Side-chain swaps in a minibinder against an Activator of Hsp90 ATPase-like protein

The target is an Activator of Hsp90 ATPase-like protein, or possibly one domain of it, with this sequence: MSESYTTSFSVHQNPEDVFHAINDVRGWWDGEIEGTADSLGAEFTYRHGALHYSKQKVTEFVPGKKVVWLVTEADITFVTDRTEWKDTRVVFDIAEKDGKTEVTFTHEGLVPQFECYDGCSDAWGYYVKDSLPKFIAKSRSEVGS

Its site spans strand, loop and helical surfaces, and a 63-residue minibinder lays its second helix across them. The starting binder is: NELMRTKKALARYQARFRRVKRIYADLEKSGKMTPKIEKKLLFMIFMLDIKMIRAANRINSLQ

The two are predicted to dock like this:
Amino acid sequence: MSESYTTSFSVHQNPEDVFHAINDVRGWWDGEIEGTADSLGAEFTYRHGALHYSKQKVTEFVPGKKVVWLVTEADITFVTDRTEWKDTRVVFDIAEKDGKTEVTFTHEGLVPQFECYDGCSDAWGYYVKDSLPKFIAKSRSEVGS
Amino acid sequence: NELMRTKKALARYQARFRRVKRIYADLEKSGKMTPKIEKKLLFMIFMLDIKMIRAANRINSLQ
């Protein structure tokens, strides 16, 4: 069986600051977002133009350690099963290691058999490996001012 | 240099984006759109959007 999409990165900011930045989704996941992701049970919608719609519910919320979004609604217009994201889980695991913070991102259920996999994994690669670390670093540099 | 290369890439992505959107609109208007063609065009639009966002953000970081 193919494995779910996963990637990781490390930053110098502490786990609490990283956790806060992840939950400030508008700062790193470009798109139109309505709602919140900053508490257990919070819900938000994400839109990339008319091409991608999804709704996330925060189902695990462990400060400095873990946040999980359950995808409760989806409409991805460029695939046959436009709801294929529904019931998948977006998982951020945060761990302190050797004075750094390691974030492991896993989209549980996003597997190569999904028609969107190439596009969705490429987009996650940009947002999670490029946009998010830059957002975390920008947030740290502004805290001490 | 990287700034110039990124600006050229962005211009190419924008030109392809406009062409793909024109093709989409023409097929919709003519009634010749098929589900297979529509998915392909929407996928291309999505990927070009991501490439344009990435390029634009890189340009801003280099200035």

On the target, the strands contribute H48 and L51, the loops D30, T77 to T80 and E115, and the helical surface a series of residues from G119 to K134, including Y126 and Y127. All structures and binding outcomes here are computed predictions, and none comes from an experiment. Each design is made from and compared with the reference, the best design so far, which at first is the starting binder.

The first design swaps I to F at position 53 and is predicted to bind far more weakly. The binder's I53 rests against target Y126, whereas with phenylalanine the model cannot place the binder reliably. The ring may be too bulky here, though there are no dependable contacts to confirm it.

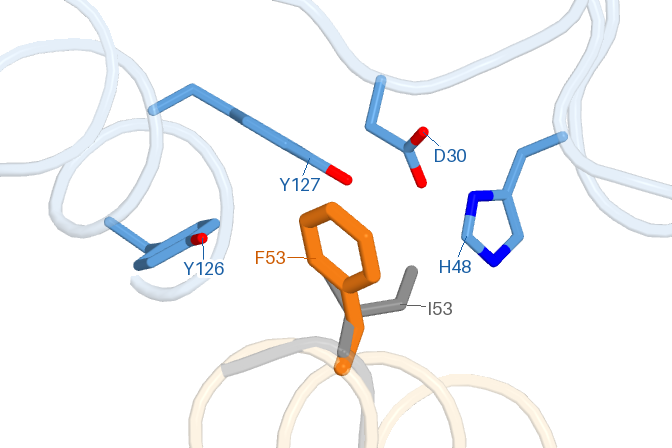
I to F at position 53, with the old side chain in gray, the new one in orange and target D30, H48, Y126 and Y127 in blue. Only one of the repeated predictions is pictured each time, with dashes for its possible hydrogen bonds; the text counts only contacts that most of the models share.

With K to R at position 39, predicted affinity is much higher. The lysine lies against target F78 and V79, hydrogen bonds to T80 and forms a salt bridge with E115. Arginine gives up the salt bridge, keeps the rest and adds packing against T80. Its broad, flat guanidinium group may fit this loop better, although the contacts change little for so large a gain. This design becomes the reference.

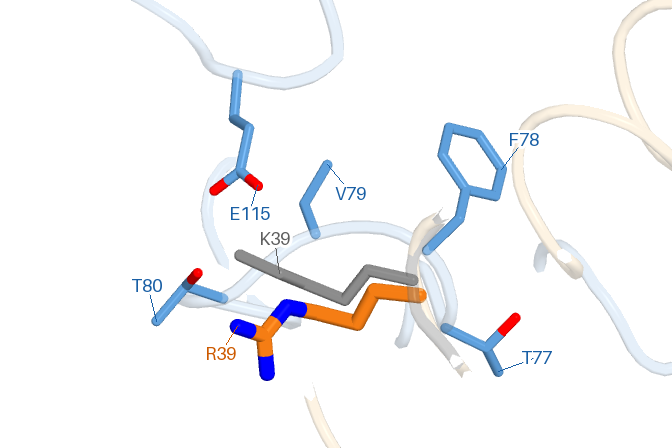
K to R at position 39, beside target T77 to T80 and E115.

Pairing D to S at position 49 with N to D at position 60 gives a design predicted to bind more tightly. Serine keeps the aspartate's hydrogen bond to target H48 using a smaller, neutral side chain, while position 60 makes no lasting contact in either form. The gain cannot be assigned to one swap, and both are carried forward.

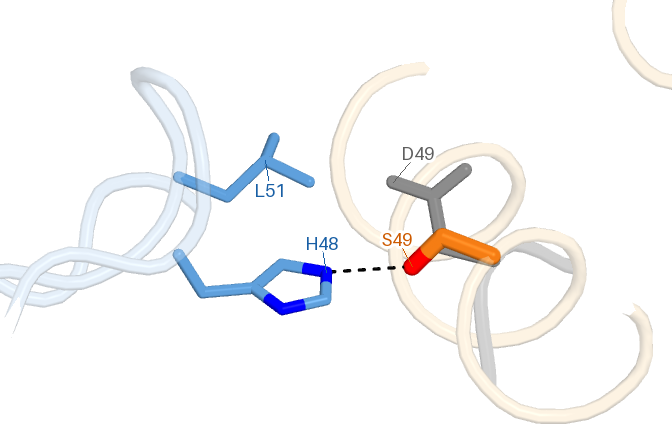
D to S at position 49, near target H48 and L51.

The swap of L to F at position 42 is strongly disfavored by the calculation. Both side chains sit against target L51, T77 and F78, so the contacts do not explain the loss. Possibly the space suits a branched aliphatic group better than a rigid ring.

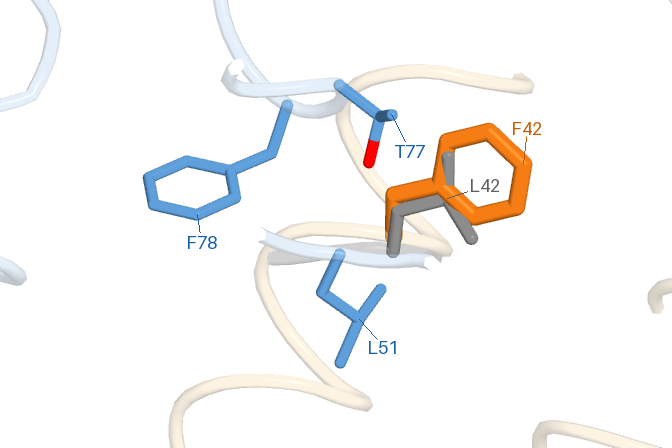
L to F at position 42, among target L51, T77 and F78.

Changing N to V at position 57 makes the design much less likely to bind, by the model. The asparagine hydrogen bonds to target Y126 and K134, while valine only grazes those residues and D130. Valine's side chain cannot form hydrogen bonds, which probably accounts for the cost.

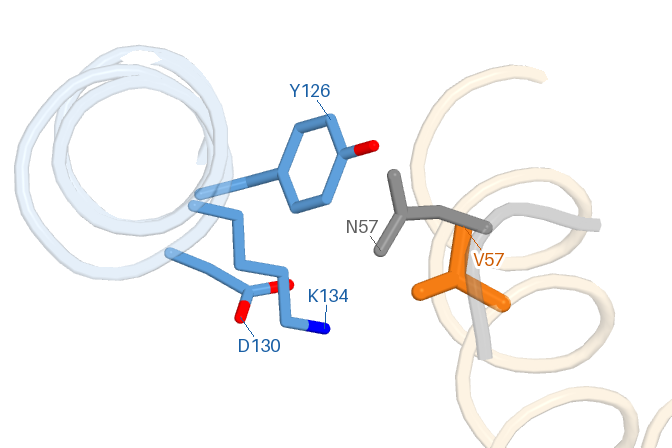
N to V at position 57, facing target Y126, D130 and K134.

A design combining R to K at position 39 with L to W at position 42 underperforms badly in silico. In the reference, these positions cover target L51, T77, F78 and V79, but the variant has no trustworthy bound arrangement. Undoing the arginine and enlarging residue 42 are both plausible causes, given the earlier single swaps.

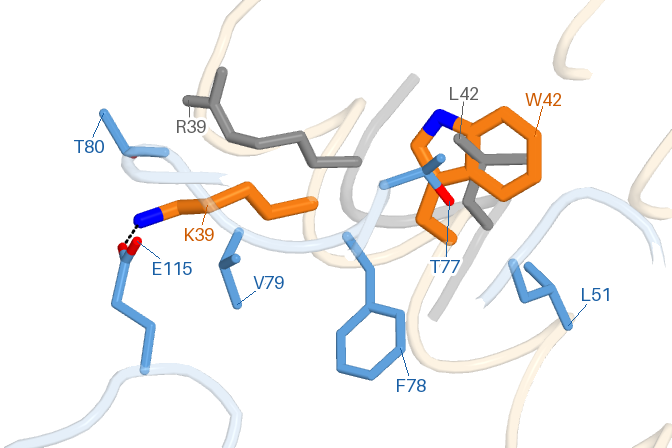
R to K at position 39 and L to W at position 42, with target L51, T77 to T80 and E115.

For S to T at position 49, predicted affinity is far lower. The serine's hydrogen bond to target H48 gives way to a glancing contact. Binder F46 also loses its packing against target H48, and binder I50 against target Y127, suggesting that one added methyl group on the beta carbon unsettles the neighboring helical turns.

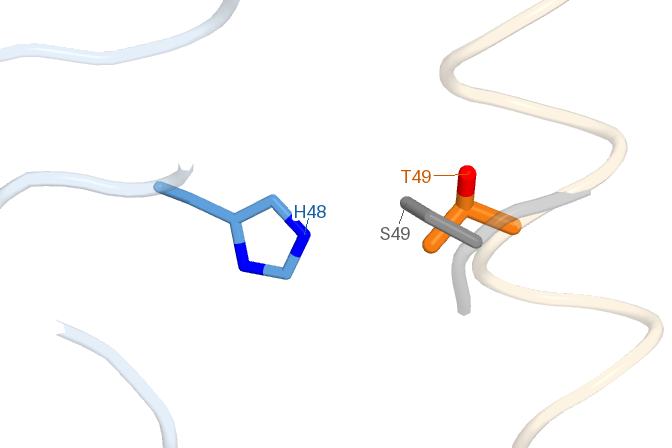
S to T at position 49, next to target H48.

Swapping R to K at position 39 together with F to D at position 43 is predicted to weaken binding greatly. The binder's R39 and F43 both lean on target F78, and without them the model finds no convincing complex. A carboxylate beside an aromatic surface is likely costly to desolvate, but its effect cannot be separated from the return to lysine.

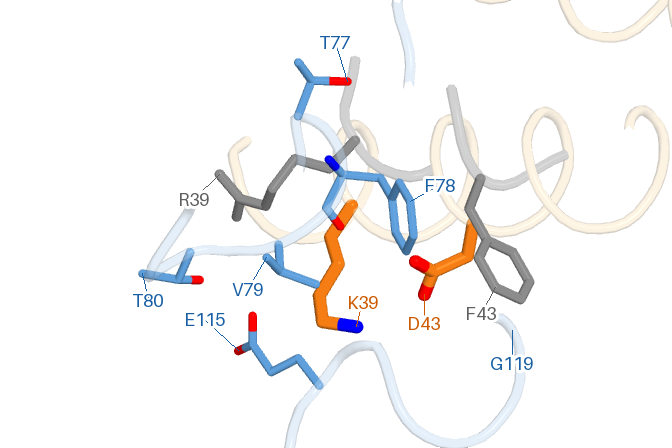
R to K at position 39 and F to D at position 43, with target T77 to T80, E115 and G119.

The next design carries F to L at position 46 and S to Q at position 61, and the calculation disfavors it heavily. Binder F46 nestles among target H48, L51, F78, G119 and A123, whereas binder S61 only brushes target K134. The variant's placement is uncertain. Losing the well-surrounded ring seems the likelier cause, though this pair does not isolate it.

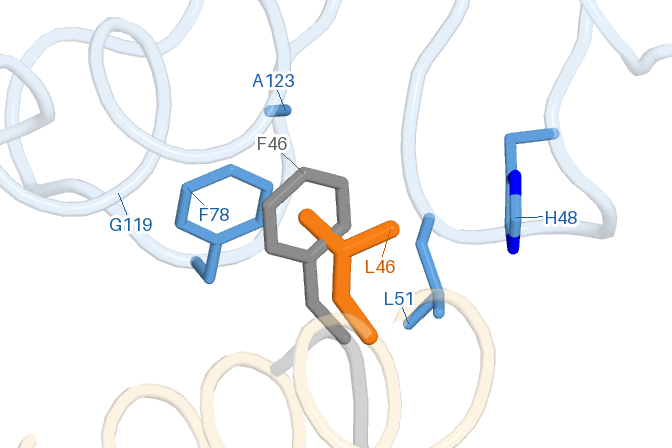
F to L at position 46, amid target H48, L51, F78, G119 and A123.

With F to Y at position 46 and N to Y at position 57, the binder is expected to bind far more weakly. Y46 keeps most of the phenylalanine's neighbors but loses target A123, and binder I50 comes away from target Y127. Y57 lies against target Y126, D130 and K134, trading the asparagine's hydrogen bonds for one to the D130 backbone. A buried hydroxyl at 46, extra bulk at 57, or both could be responsible.

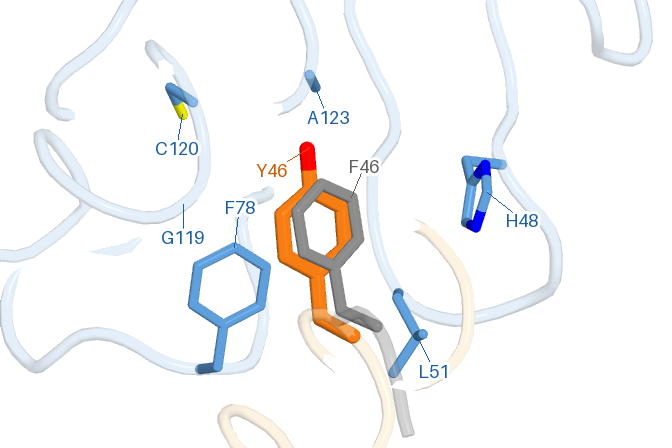
F to Y at position 46, with target H48, L51, F78, G119, C120 and A123.

The swap of R to E at position 54 leaves predicted affinity about the same. Either side chain rests on target Y126, although glutamate brings its negative charge near target D130. In this background the packing seems to matter more than the charge. The reference keeps R54.

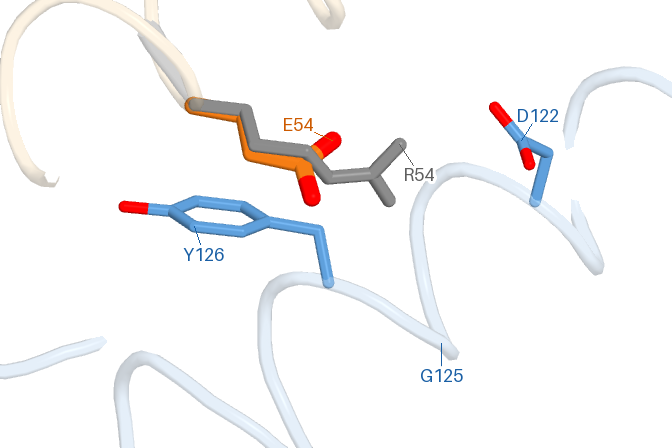
R to E at position 54, near target D122, G125 and Y126.

A design with I to Q at position 53 outperforms the reference in silico. Glutamine retains the packing against target Y126, extends it to Y127, and adds a backbone hydrogen bond with Y126 and a hydrogen bond to Y127. Nearby, binder R54 gains a salt bridge to target D130, and binder D60 one to target K134. Binder N57 exchanges its hydrogen bond to target Y126 for a backbone one with K134. The amide appears to help seat this whole end of the helix, and the design becomes the reference.

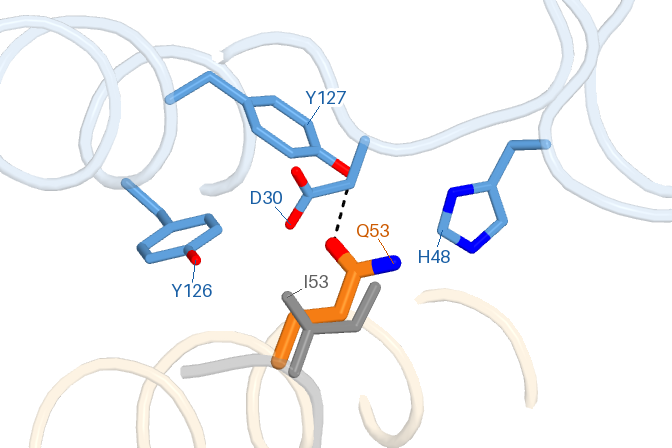
I to Q at position 53, with target D30, H48, Y126 and Y127.

After a swap of Q to G at position 53, binding is much less likely, by the model, and no bound position can be assigned with confidence. Glycine removes the side chain that engages target Y126 and Y127, and its flexibility may also destabilize the helix.

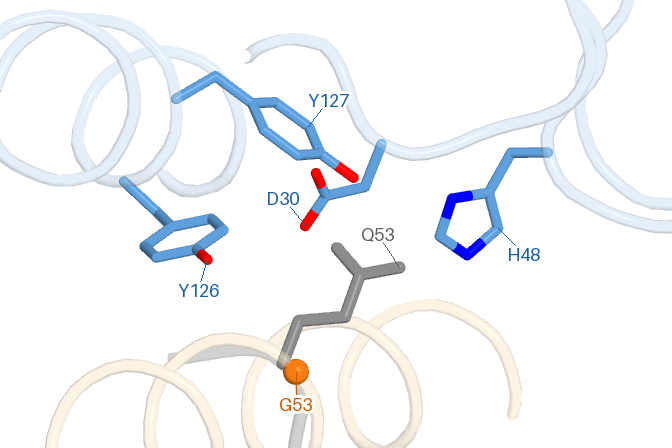
Q to G at position 53, overlaid on the reference pose beside target D30, H48, Y126 and Y127.

The swap of L to F at position 42, now made alongside Q53, lowers predicted affinity. The ring again meets the same target residues as leucine, L51, T77 and F78, while the distant salt bridge from binder R54 to target D130 disappears. The larger side chain may shift how the helix lies.

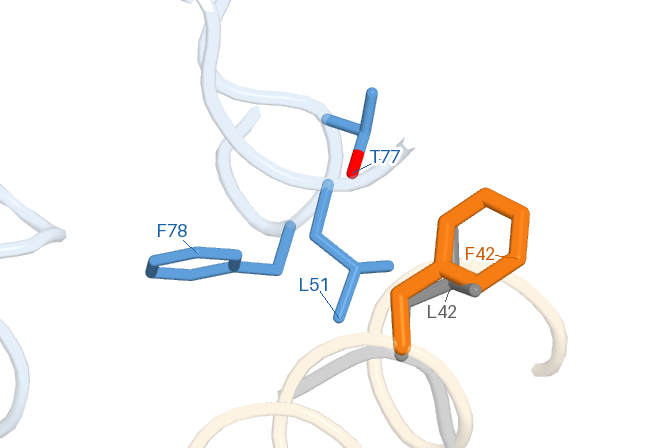
L to F at position 42, against target L51, T77 and F78.

Made alone, F to L at position 46 is predicted to bind far more weakly. Leucine still touches target H48, L51 and F78 but no longer reaches G119 or A123. Binder I50 moves from target Y127 to Y126, and the salt bridges of binder R54 and D60 are lost, although binder N57 regains its hydrogen bond to target Y126. The phenyl ring seems necessary to span the strand and helical sides of the site.

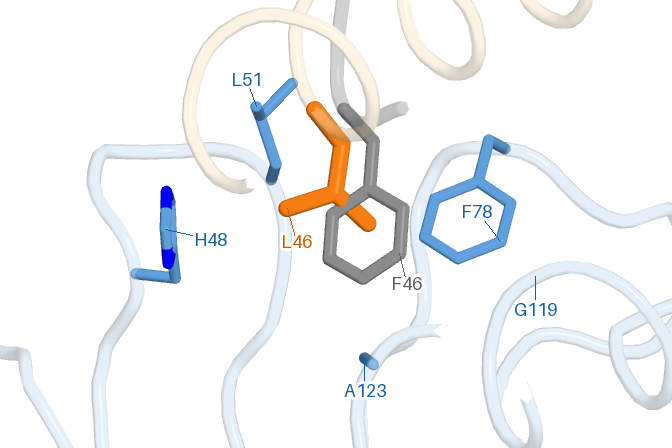
F to L at position 46, surrounded by target H48, L51, F78, G119 and A123.

Changing F to K at position 46 is also sharply disfavored by the calculation. The ring's packing, from target L51 and F78 across to A123, has no reliable counterpart, because the model cannot settle on a complex. Lysine would presumably bury a charge in a largely nonpolar pocket.

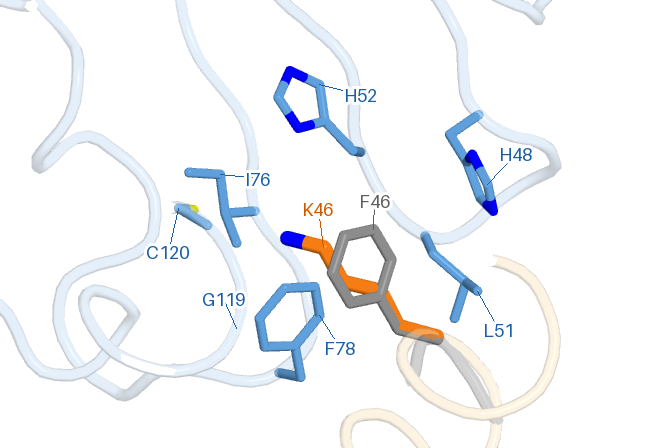
F to K at position 46, overlaid on the reference pose among target H48, L51, H52, I76, F78, G119 and C120.

Combining Q to K at position 53 with S to N at position 61 performs on a par with the reference in silico. Lysine keeps the packing against target Y126 and Y127 and replaces the glutamine's hydrogen bonds with a salt bridge to target D30. N61 hydrogen bonds to target K134 as serine does. Binder F43 loses contact with target G119, and binder N57 its backbone bond with target K134, so gains and losses may cancel. Neither swap is kept.

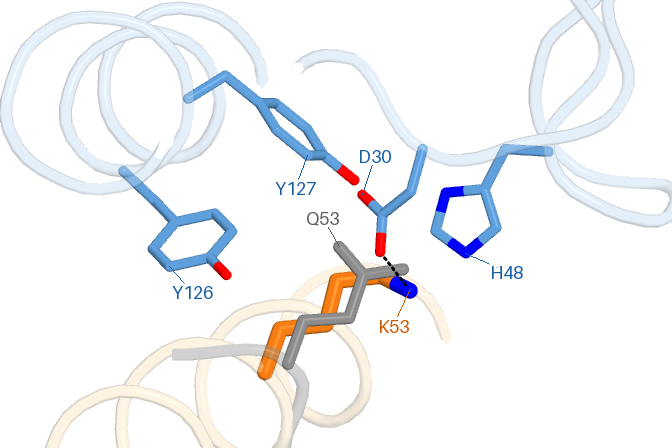
Q to K at position 53, near target D30, H48, Y126 and Y127.

The best design overall carries K to R at position 39, D to S at position 49, I to Q at position 53 and N to D at position 60. It is predicted to bind much more tightly than the starting binder, with a confidently modelled interface. Its sequence is: NELMRTKKALARYQARFRRVKRIYADLEKSGKMTPKIERKLLFMIFMLSIKMQRAANRIDSLQ

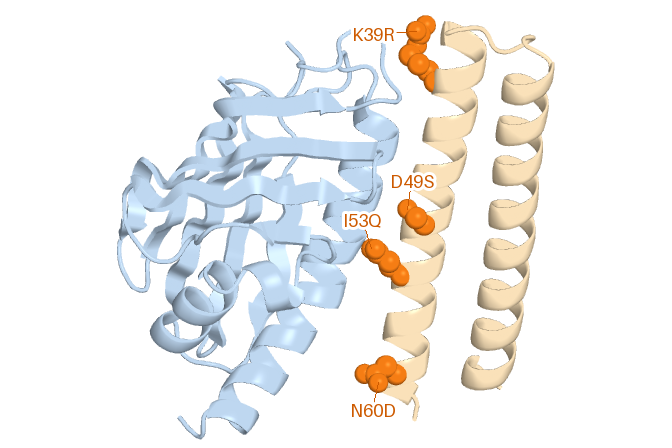
The whole final complex, with the target in pale blue, the binder in pale orange and the side chains that differ from the start as orange spheres.

For this target, the predictions favor a helix with a closely fitted hydrophobic center and polar contacts toward its C-terminal end. Binder position 46 calls for phenylalanine, reaching from target H48, L51 and F78 to G119 and A123. Along the target's loop around F78, leucine is preferred at binder position 42 and arginine at 39. Binder F43, M47 and I50 complete the nonpolar face, though none is tested alone.

Among the binder's polar positions, the calculations favor a small hydrogen-bonding serine at 49 for target H48, and asparagine at 57 for target Y126 and K134. Position 53 suits a long side chain with a polar tip that lies along target Y126 and Y127, such as glutamine or possibly lysine. Binder R54 and D60 form modelled salt bridges, the former with target D122 and D130 and the latter with K134, but neither is shown to be essential. The swaps to avoid, by the model, are aromatic rings at 42, leucine or lysine at 46, threonine at 49, phenylalanine or glycine at 53, and valine at 57. Aspartate at 43 and tyrosine at 46 or 57 are also suspect, although they appear only in paired swaps.